# Fitting a minibinder to an SRPBCC family protein

How does a small helical protein cover a patch of leucine, isoleucine, proline and tyrosine while accommodating the backbone groups and charges around it? Burying nonpolar surface is generally favorable, but polar groups that lose their water need new partners. That is the problem this site on a bacterial SRPBCC family protein poses for an 83-residue minibinder.

Target sequence: MIQGVTISFLNTAVSRSFRSPCSHIWELLTDTATWPRWGPSVKAVECGNRFIRQGTEGRVKTAGGIWLPFIITGYDEGRFWSWKVAGIPATGHRLEPRGDGLCQLTFEVPLLAAPYAYICKIALDRIAGILE

Starting binder sequence: DNYRFIIIFNVIGIFSLYEDPGSRDAAAAALRETARMIARLNGKSEEKAEELYRSLRSFLRNADDLEDFIIDAREEIKKFVRN

Predicted starting complex, target first:
């Protein structure tokens, strides 16, 4: 069972609210050095920029040692970013302030990768462990 | 083309979760849903999806590395689609 899963016309979504300013979560999400700590599919990152922005390119090392290229294809500072991995649209990462010191992080997963929502749930749990 | 996307995105992620004993239940759940998606795309029953899941789960359990799992999963999915 995956908590916080929402299905839309273009993707499925997995969400968790955090008692943390959105700015702190944004800093974590955009810092490539942290990706192996919370991204279960990411074992290592090779990227010329520590912090991503629109059009940042790099490579991620997956399980089994395979390196895949990535590019940041969507980027709205402090709010949202998305990427392609090996030329395939991958996850979106969206932050929404919720009031009362809460920030909701949503992973948006393409419909043909909807089962990946389970991996995104683990990522959210790991992020909570880093922040709390 | 859809099958290449499914394999690259889902299978790699599932294998990554399976390597950590603490996330194996999540890996299994994701694999079952992947098998269900493949079955739906090909007009197969949920019963057939479960059969595919069991085959893929066995390959996941027995794989030495990601490349072995990908090879076995790809061949099994191709066979499943043809039948």

All structures here are modeled, and the effects on binding are estimates that no experiment has tested.

At the start, binder helix 1 runs across the site, helix 2 lies against target P115, Y118 and I122, and helix 4 touches target I66. Each step changes the binder and is compared with the baseline, the best design so far. Changes carry forward only when a step improves on that baseline.

## Helix 1 and its neighbors

Is F to D at position 5 an upgrade over the baseline for binding? No, it is a predicted downgrade. Binder F5 rests against target I88 and L112, while the variant cannot be placed reliably. In this starting context, trading an aromatic ring for a charge probably gives up useful nonpolar contact.

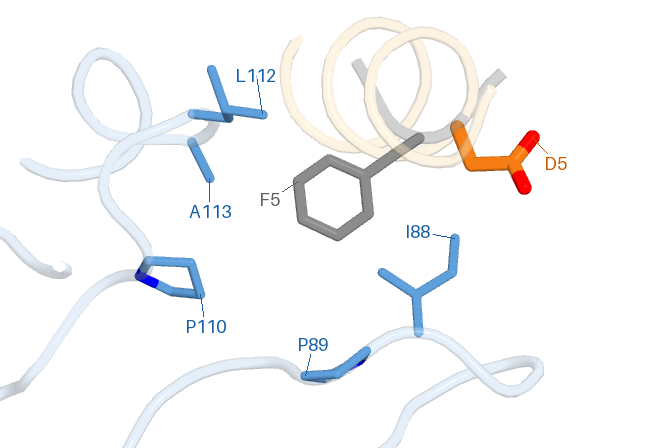
F to D at binder position 5, with the old side chain gray, the new one orange, and target residues including I88 and L112 blue. Only one of the repeated predictions is pictured each time, with dashes for its possible hydrogen bonds; the text goes by what most predictions agree on, which may be fewer bonds.

If we introduce F to Y at position 15 and A to I at position 26, should we expect the binder to improve? No, expect no meaningful difference. Binder Y15 only grazes target A63, where F15 packs, and position 26 moves from target I122 to Y118. The salt bridge from binder D20 to target R126 also disappears. These effects may be small or may cancel, and the baseline stays.

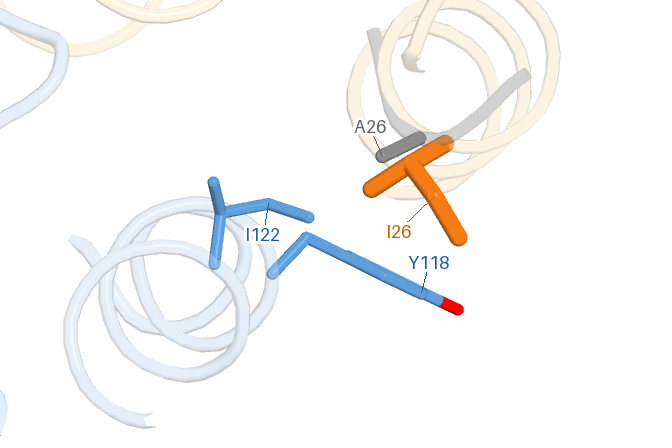
A to I at binder position 26, with target Y118 and I122.

Does binding survive L to M at position 17 intact? No, it is predicted to weaken. Binder L17 sits among target P40, I119 and I122. There is no dependable model of the variant complex, but the longer, more flexible methionine may fit this nonpolar patch less neatly.

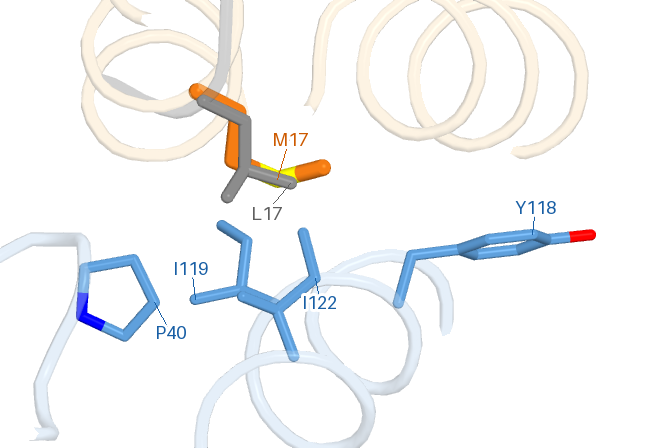
L to M at binder position 17, with target P40, I119 and I122.

Would a variant with F to Y at position 15 and S to R at position 16 bind less well than the baseline? Yes, far less well by prediction. Binder F15 contacts target A63, and binder S16 brushes target P40, S41, K43 and A63; the new contacts are uncertain. Since Y15 also appears in the earlier neutral pair, suspicion falls on the bulky, positive arginine near target K43, though it is not tested alone.

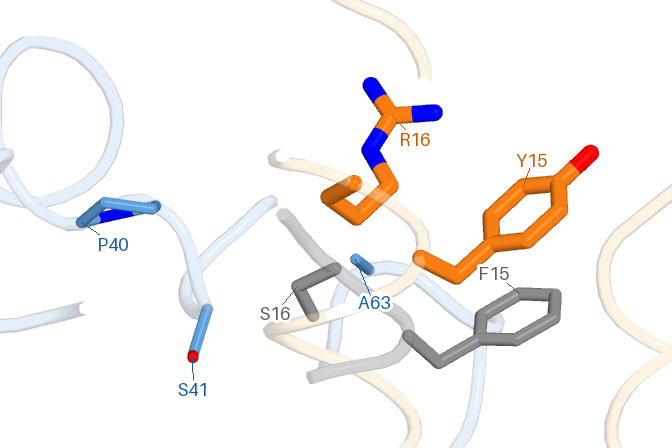
S to R at binder position 16 and F to Y at position 15, with target P40, S41 and A63.

## Around the connecting loop and helix 2

What do D to E at position 20 and A to E at position 26 do to affinity? Predicted affinity increases, and both join the baseline. Binder E20 keeps the salt bridge to target R126 and adds packing against I122, while position 26 switches from target I122 to Y118.

The whole binder also shifts. Its F9 and G13 gain backbone hydrogen bonds to target Y116, while its N10 loses a bond to that residue and its L17 leaves target P40. The new seating may explain the gain, but neither change can be credited separately.

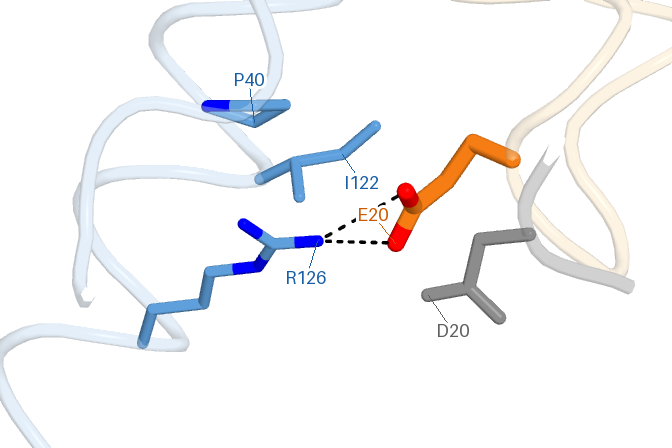
D to E at binder position 20, with target P40, I122 and R126.

Is S to Q at position 23 with E to K at position 33 an upgrade? No, it is a large predicted downgrade. Binder S23 and E33 make only glancing contact with target I122 and A114, respectively, and the variant has no convincing placement. Such light contacts do not explain the loss.

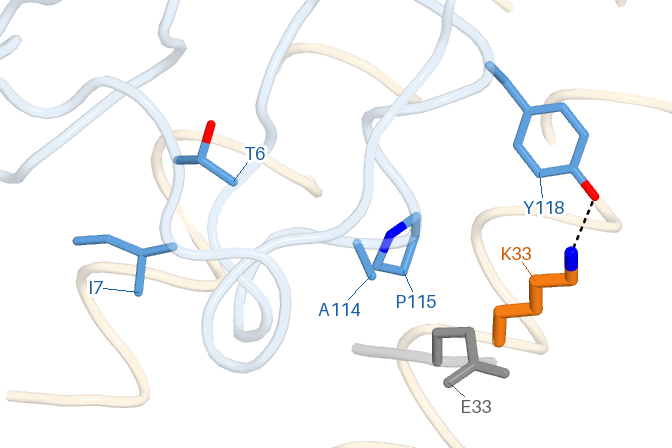
E to K at binder position 33, with target A114, P115 and Y118.

If we introduce L to I at position 17, should we expect improvement? No, expect a steep decline. Binder L17 now lies against target P115, Y118 and I119, whereas I17 meets P40 and I119. Some packing appears elsewhere, but binder F9 and G13 lose their hydrogen bonds to target Y116, and binder N10 loses its bond to target L112. Branching closer to the backbone may unseat the helix.

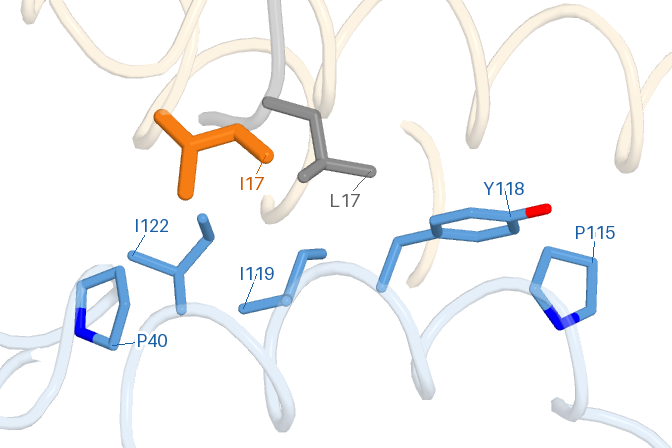
L to I at binder position 17, with target P40, P115, Y118 and I119.

Does binding survive E to V at position 20 intact? Yes, and it is predicted to improve, so V20 is kept. Binder E20 packs against target I122 and pairs with R126, while V20 merely skims these residues and target P40. The contacts do not explain the gain, although an exposed salt bridge often contributes little because water already solvates both charges well.

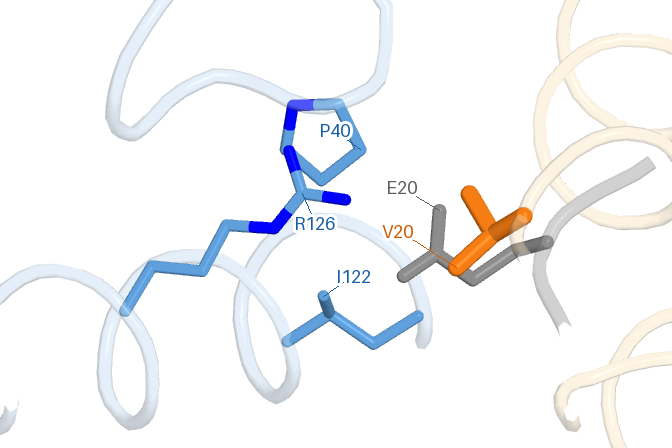
E to V at binder position 20, with target P40, I122 and R126.

## The target-facing sides of helices 1 and 2

On this baseline, would F to D at position 5 make the design bind less well? No, it is now predicted to bind better, and D5 carries forward. Binder F5 has by now lost its contact with target L112 and touches only I88. D5 retains that contact, and binder E33 gains packing against target Y118. The ring may simply have less to contribute than at the start, when the same change is unfavorable.

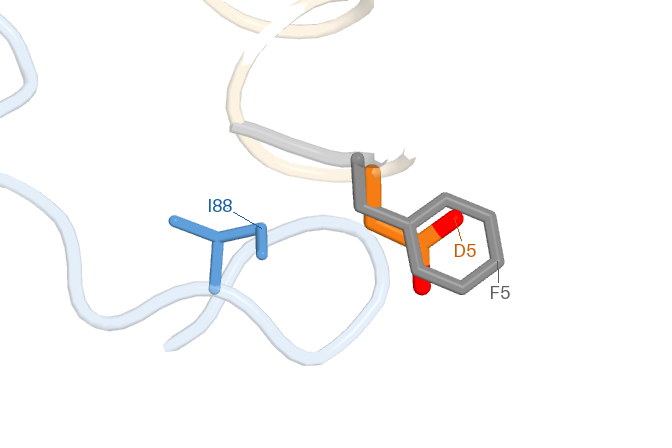
F to D at binder position 5, with target I88.

How does N to S at position 10 affect affinity? Computed affinity decreases sharply. Binder N10 hydrogen-bonds to the backbone of target L112 and leans on P115. Modeling settles on no clear arrangement for the variant, but serine is plausibly too short to do both jobs.

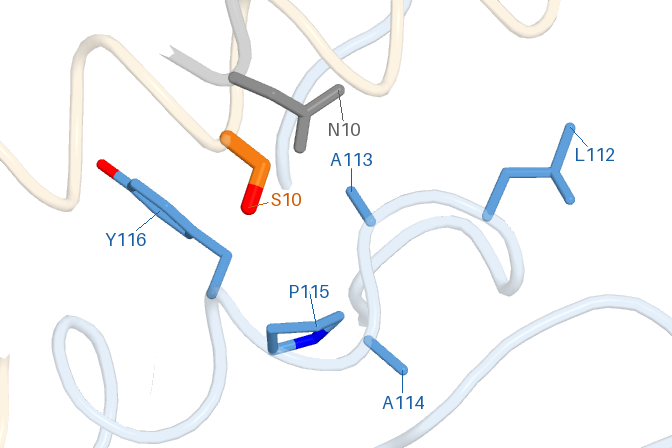
N to S at binder position 10, with target L112, A113 and P115.

Are D to S at position 5, E to K at position 19 and A to H at position 30 together an upgrade? No, they are a major predicted downgrade. In the baseline, binder D5 meets target I88, binder E19 scarcely reaches target A63, and binder A30 nestles against target P115 and Y118. Histidine could crowd that last spot, but with three changes and no trustworthy complex, the cause stays open.

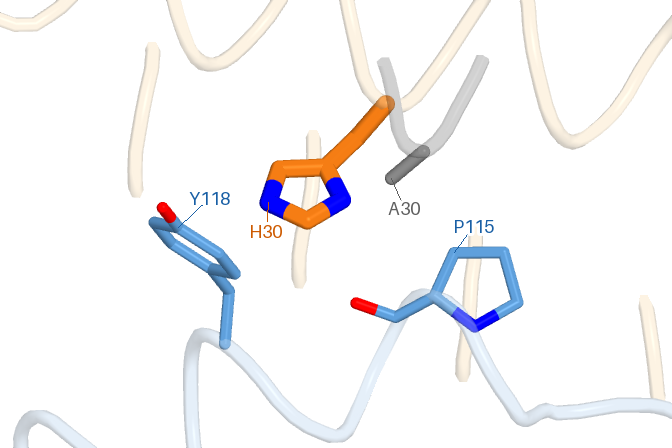
A to H at binder position 30, with target P115 and Y118.

If we introduce I to A at position 12 and A to V at position 30, should we expect a better binder? No, expect a large decline. Binder I12 covers target T62, and binder A30 faces target P115 and Y118; where the variant sits is unresolved. Lost packing at 12, crowding at 30, or both could be responsible.

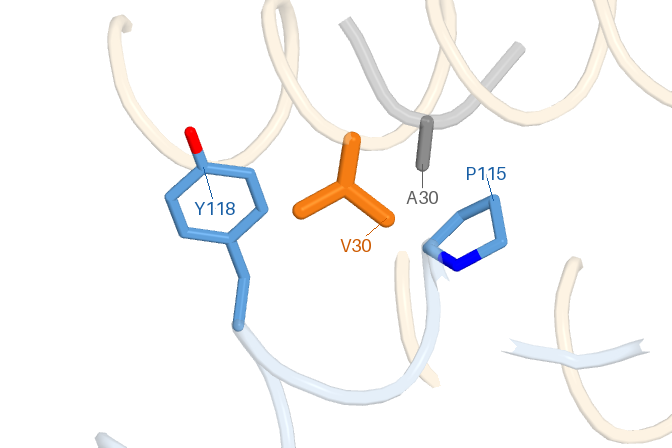
A to V at binder position 30, with target P115 and Y118.

Does binding survive G to A at position 13 intact? No, it weakens greatly in the model. Binder G13 makes a backbone hydrogen bond to target Y116. A13 packs against that tyrosine instead, while binder F9 loses its own bond to it and binder I14 leaves target P115. Even one methyl group seems enough to prevent the helix's close approach.

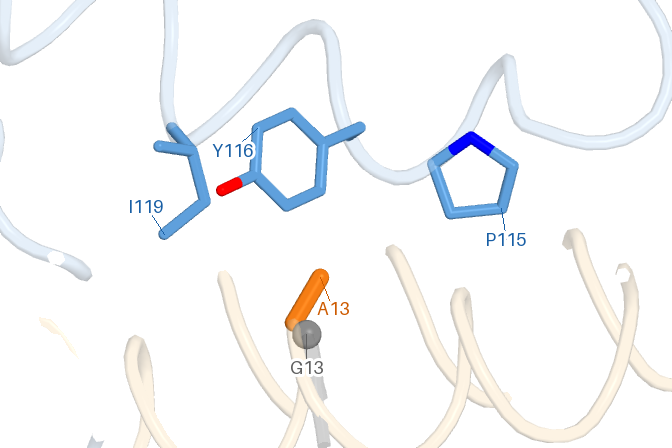
G to A at binder position 13, with target P115, Y116 and I119.

## The target's loops and the helix bearing Y118

Would a variant with S to T at position 16 and S to L at position 23 bind less well? Yes, it is predicted to bind much less well. Binder S16 now packs against target S41, and binder S23 lightly touches target I122. Threonine's branching may be awkward in the helix, but the variant's placement is unreliable and the two effects cannot be separated.

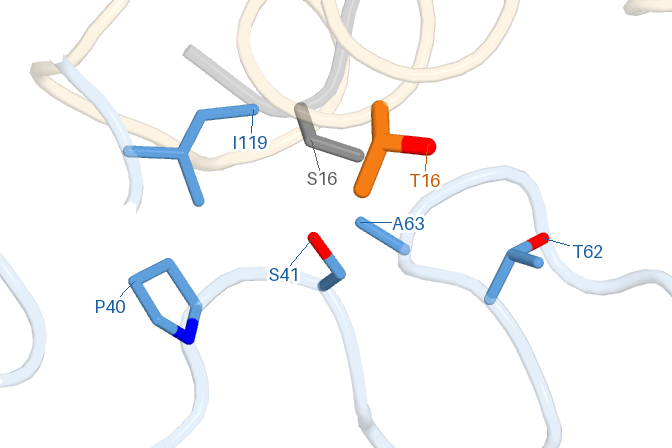
S to T at binder position 16, with target P40, S41 and A63.

What is the effect of A to E at position 30 on affinity? Predicted affinity falls steeply. Binder A30 touches target P115 and Y118, but E30 keeps only P115. Target Y118 also loses its packing with binder A29 and its hydrogen bond with binder E33, and binder D5 leaves target I88. This single change suggests that a long, charged side chain fits poorly against these two rings.

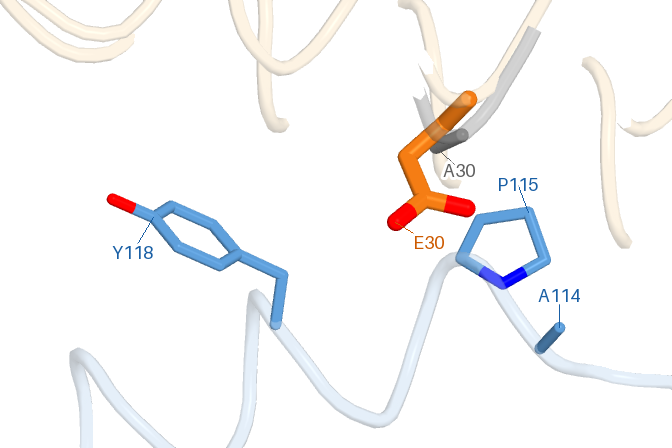
A to E at binder position 30, with target A114, P115 and Y118.

Is the combination of S to W at position 16, E to K at position 26 and L to I at position 66 an upgrade? No, it is a severe predicted downgrade. The baseline residues contact target S41, Y118, and G64 with I66, respectively, and no credible complex emerges for the variant. Added bulk, reversed charge and altered branching are all possible causes.

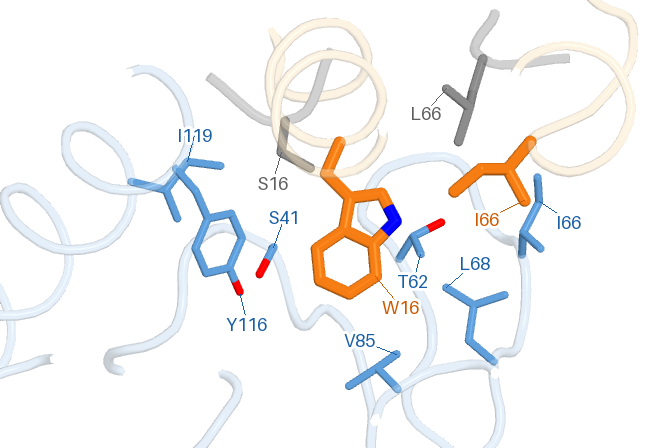
S to W at binder position 16 and L to I at position 66, with target S41, T62 and I66.

If we introduce L to I at position 17 on the present baseline, should we expect improvement? No, expect a decline. Binder I17 keeps leucine's contacts with target Y118 and I119 and adds P115, but binder E33 loses both its hydrogen bond and its packing with target Y118. As before, isoleucine's shape appears to cost interactions elsewhere.

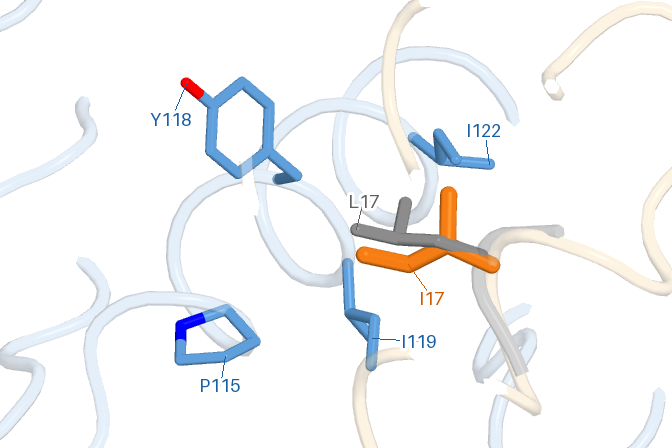
L to I at binder position 17, with target P115, Y118 and I119.

Does binding survive F to M at position 9, F to Y at position 15 and S to D at position 16 intact? Yes, and it is predicted to improve, so all three enter the baseline. Binder M9 gives up the ring's packing with target V85, A113 and Y116 and reaches L68, keeping I88 and the backbone bond to Y116. Binder Y15 rests on target G64, as F15 does.

Binder D16 retains contact with target S41, adds A63, and hydrogen-bonds to the backbones of A63 and G64. A short carboxylate is well suited to a loop's backbone NH groups, making this a plausible but unisolated source of the gain. Binder N10 and I12 also gain packing with target A113 and I66, respectively.

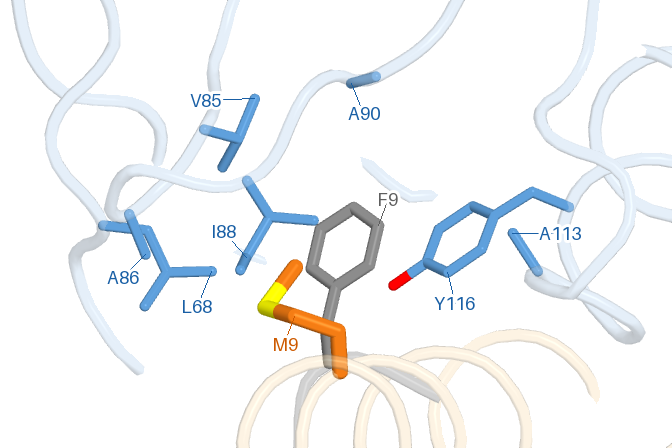
F to M at binder position 9, with target L68, V85, I88 and Y116.

Would a variant with G to L at position 13, L to I at position 17 and L to H at position 66 bind less well? Yes, far less well according to the model. Binder L13 replaces the backbone bond to target Y116 with packing, and binder M9 loses its bond there too. Binder I17 trades target Y118 for P40, while binder H66 still meets target G64 and I66. The earlier single changes make positions 13 and 17 the likelier causes.

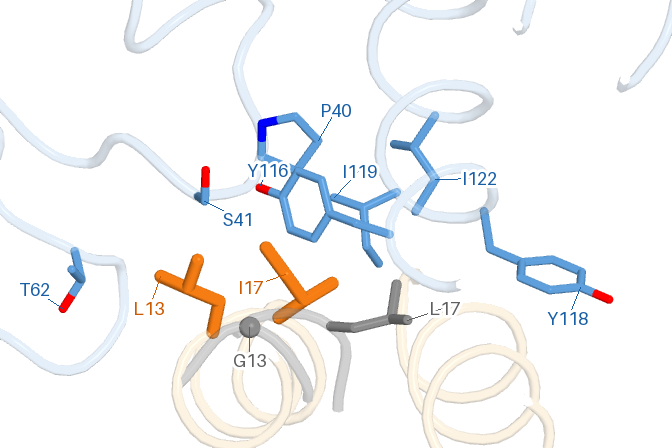
L to I at binder position 17 and G to L at position 13, with target P40, Y116, Y118 and I119.

## The interface as a whole

The best design carries D5, M9, Y15, D16, V20 and E26. It is predicted to bind far better than the start, and its interface is modeled with confidence.

Final binder sequence: DNYRDIIIMNVIGIYDLYEVPGSRDEAAAALRETARMIARLNGKSEEKAEELYRSLRSFLRNADDLEDFIIDAREEIKKFVRN

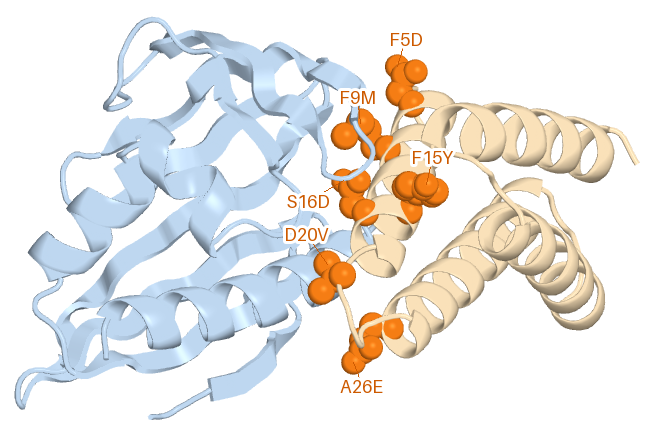
The final complex, with the target pale blue, the binder pale orange, and side chains that differ from the start as orange spheres.

The predictions favor a helix 1 seated closely enough for binder positions 9 and 13 to form backbone hydrogen bonds to target Y116. They prefer glycine at 13, asparagine at 10 to reach the backbone of target L112, and leucine at 17 against target Y118 and I119. On helix 2, a small alanine at 30 suits target P115 and Y118, and binder E33 hydrogen-bonds to that tyrosine.

Nonpolar binder residues M9, I12 and L66 cover the target's strands, while binder D16 engages the backbone of target A63 and G64. Support for binder M9, Y15, D16 and E26 comes only from combined changes. Once the binder has shifted, the predictions call for neither a ring at its position 5 nor a salt bridge at 20.

They disfavor added bulk at binder position 13, serine at 10, methionine or isoleucine at 17, and glutamate, or probably other larger residues, at 30. Above all, they argue against extra packing that comes at the cost of hydrogen bonds to target L112, Y116 and Y118.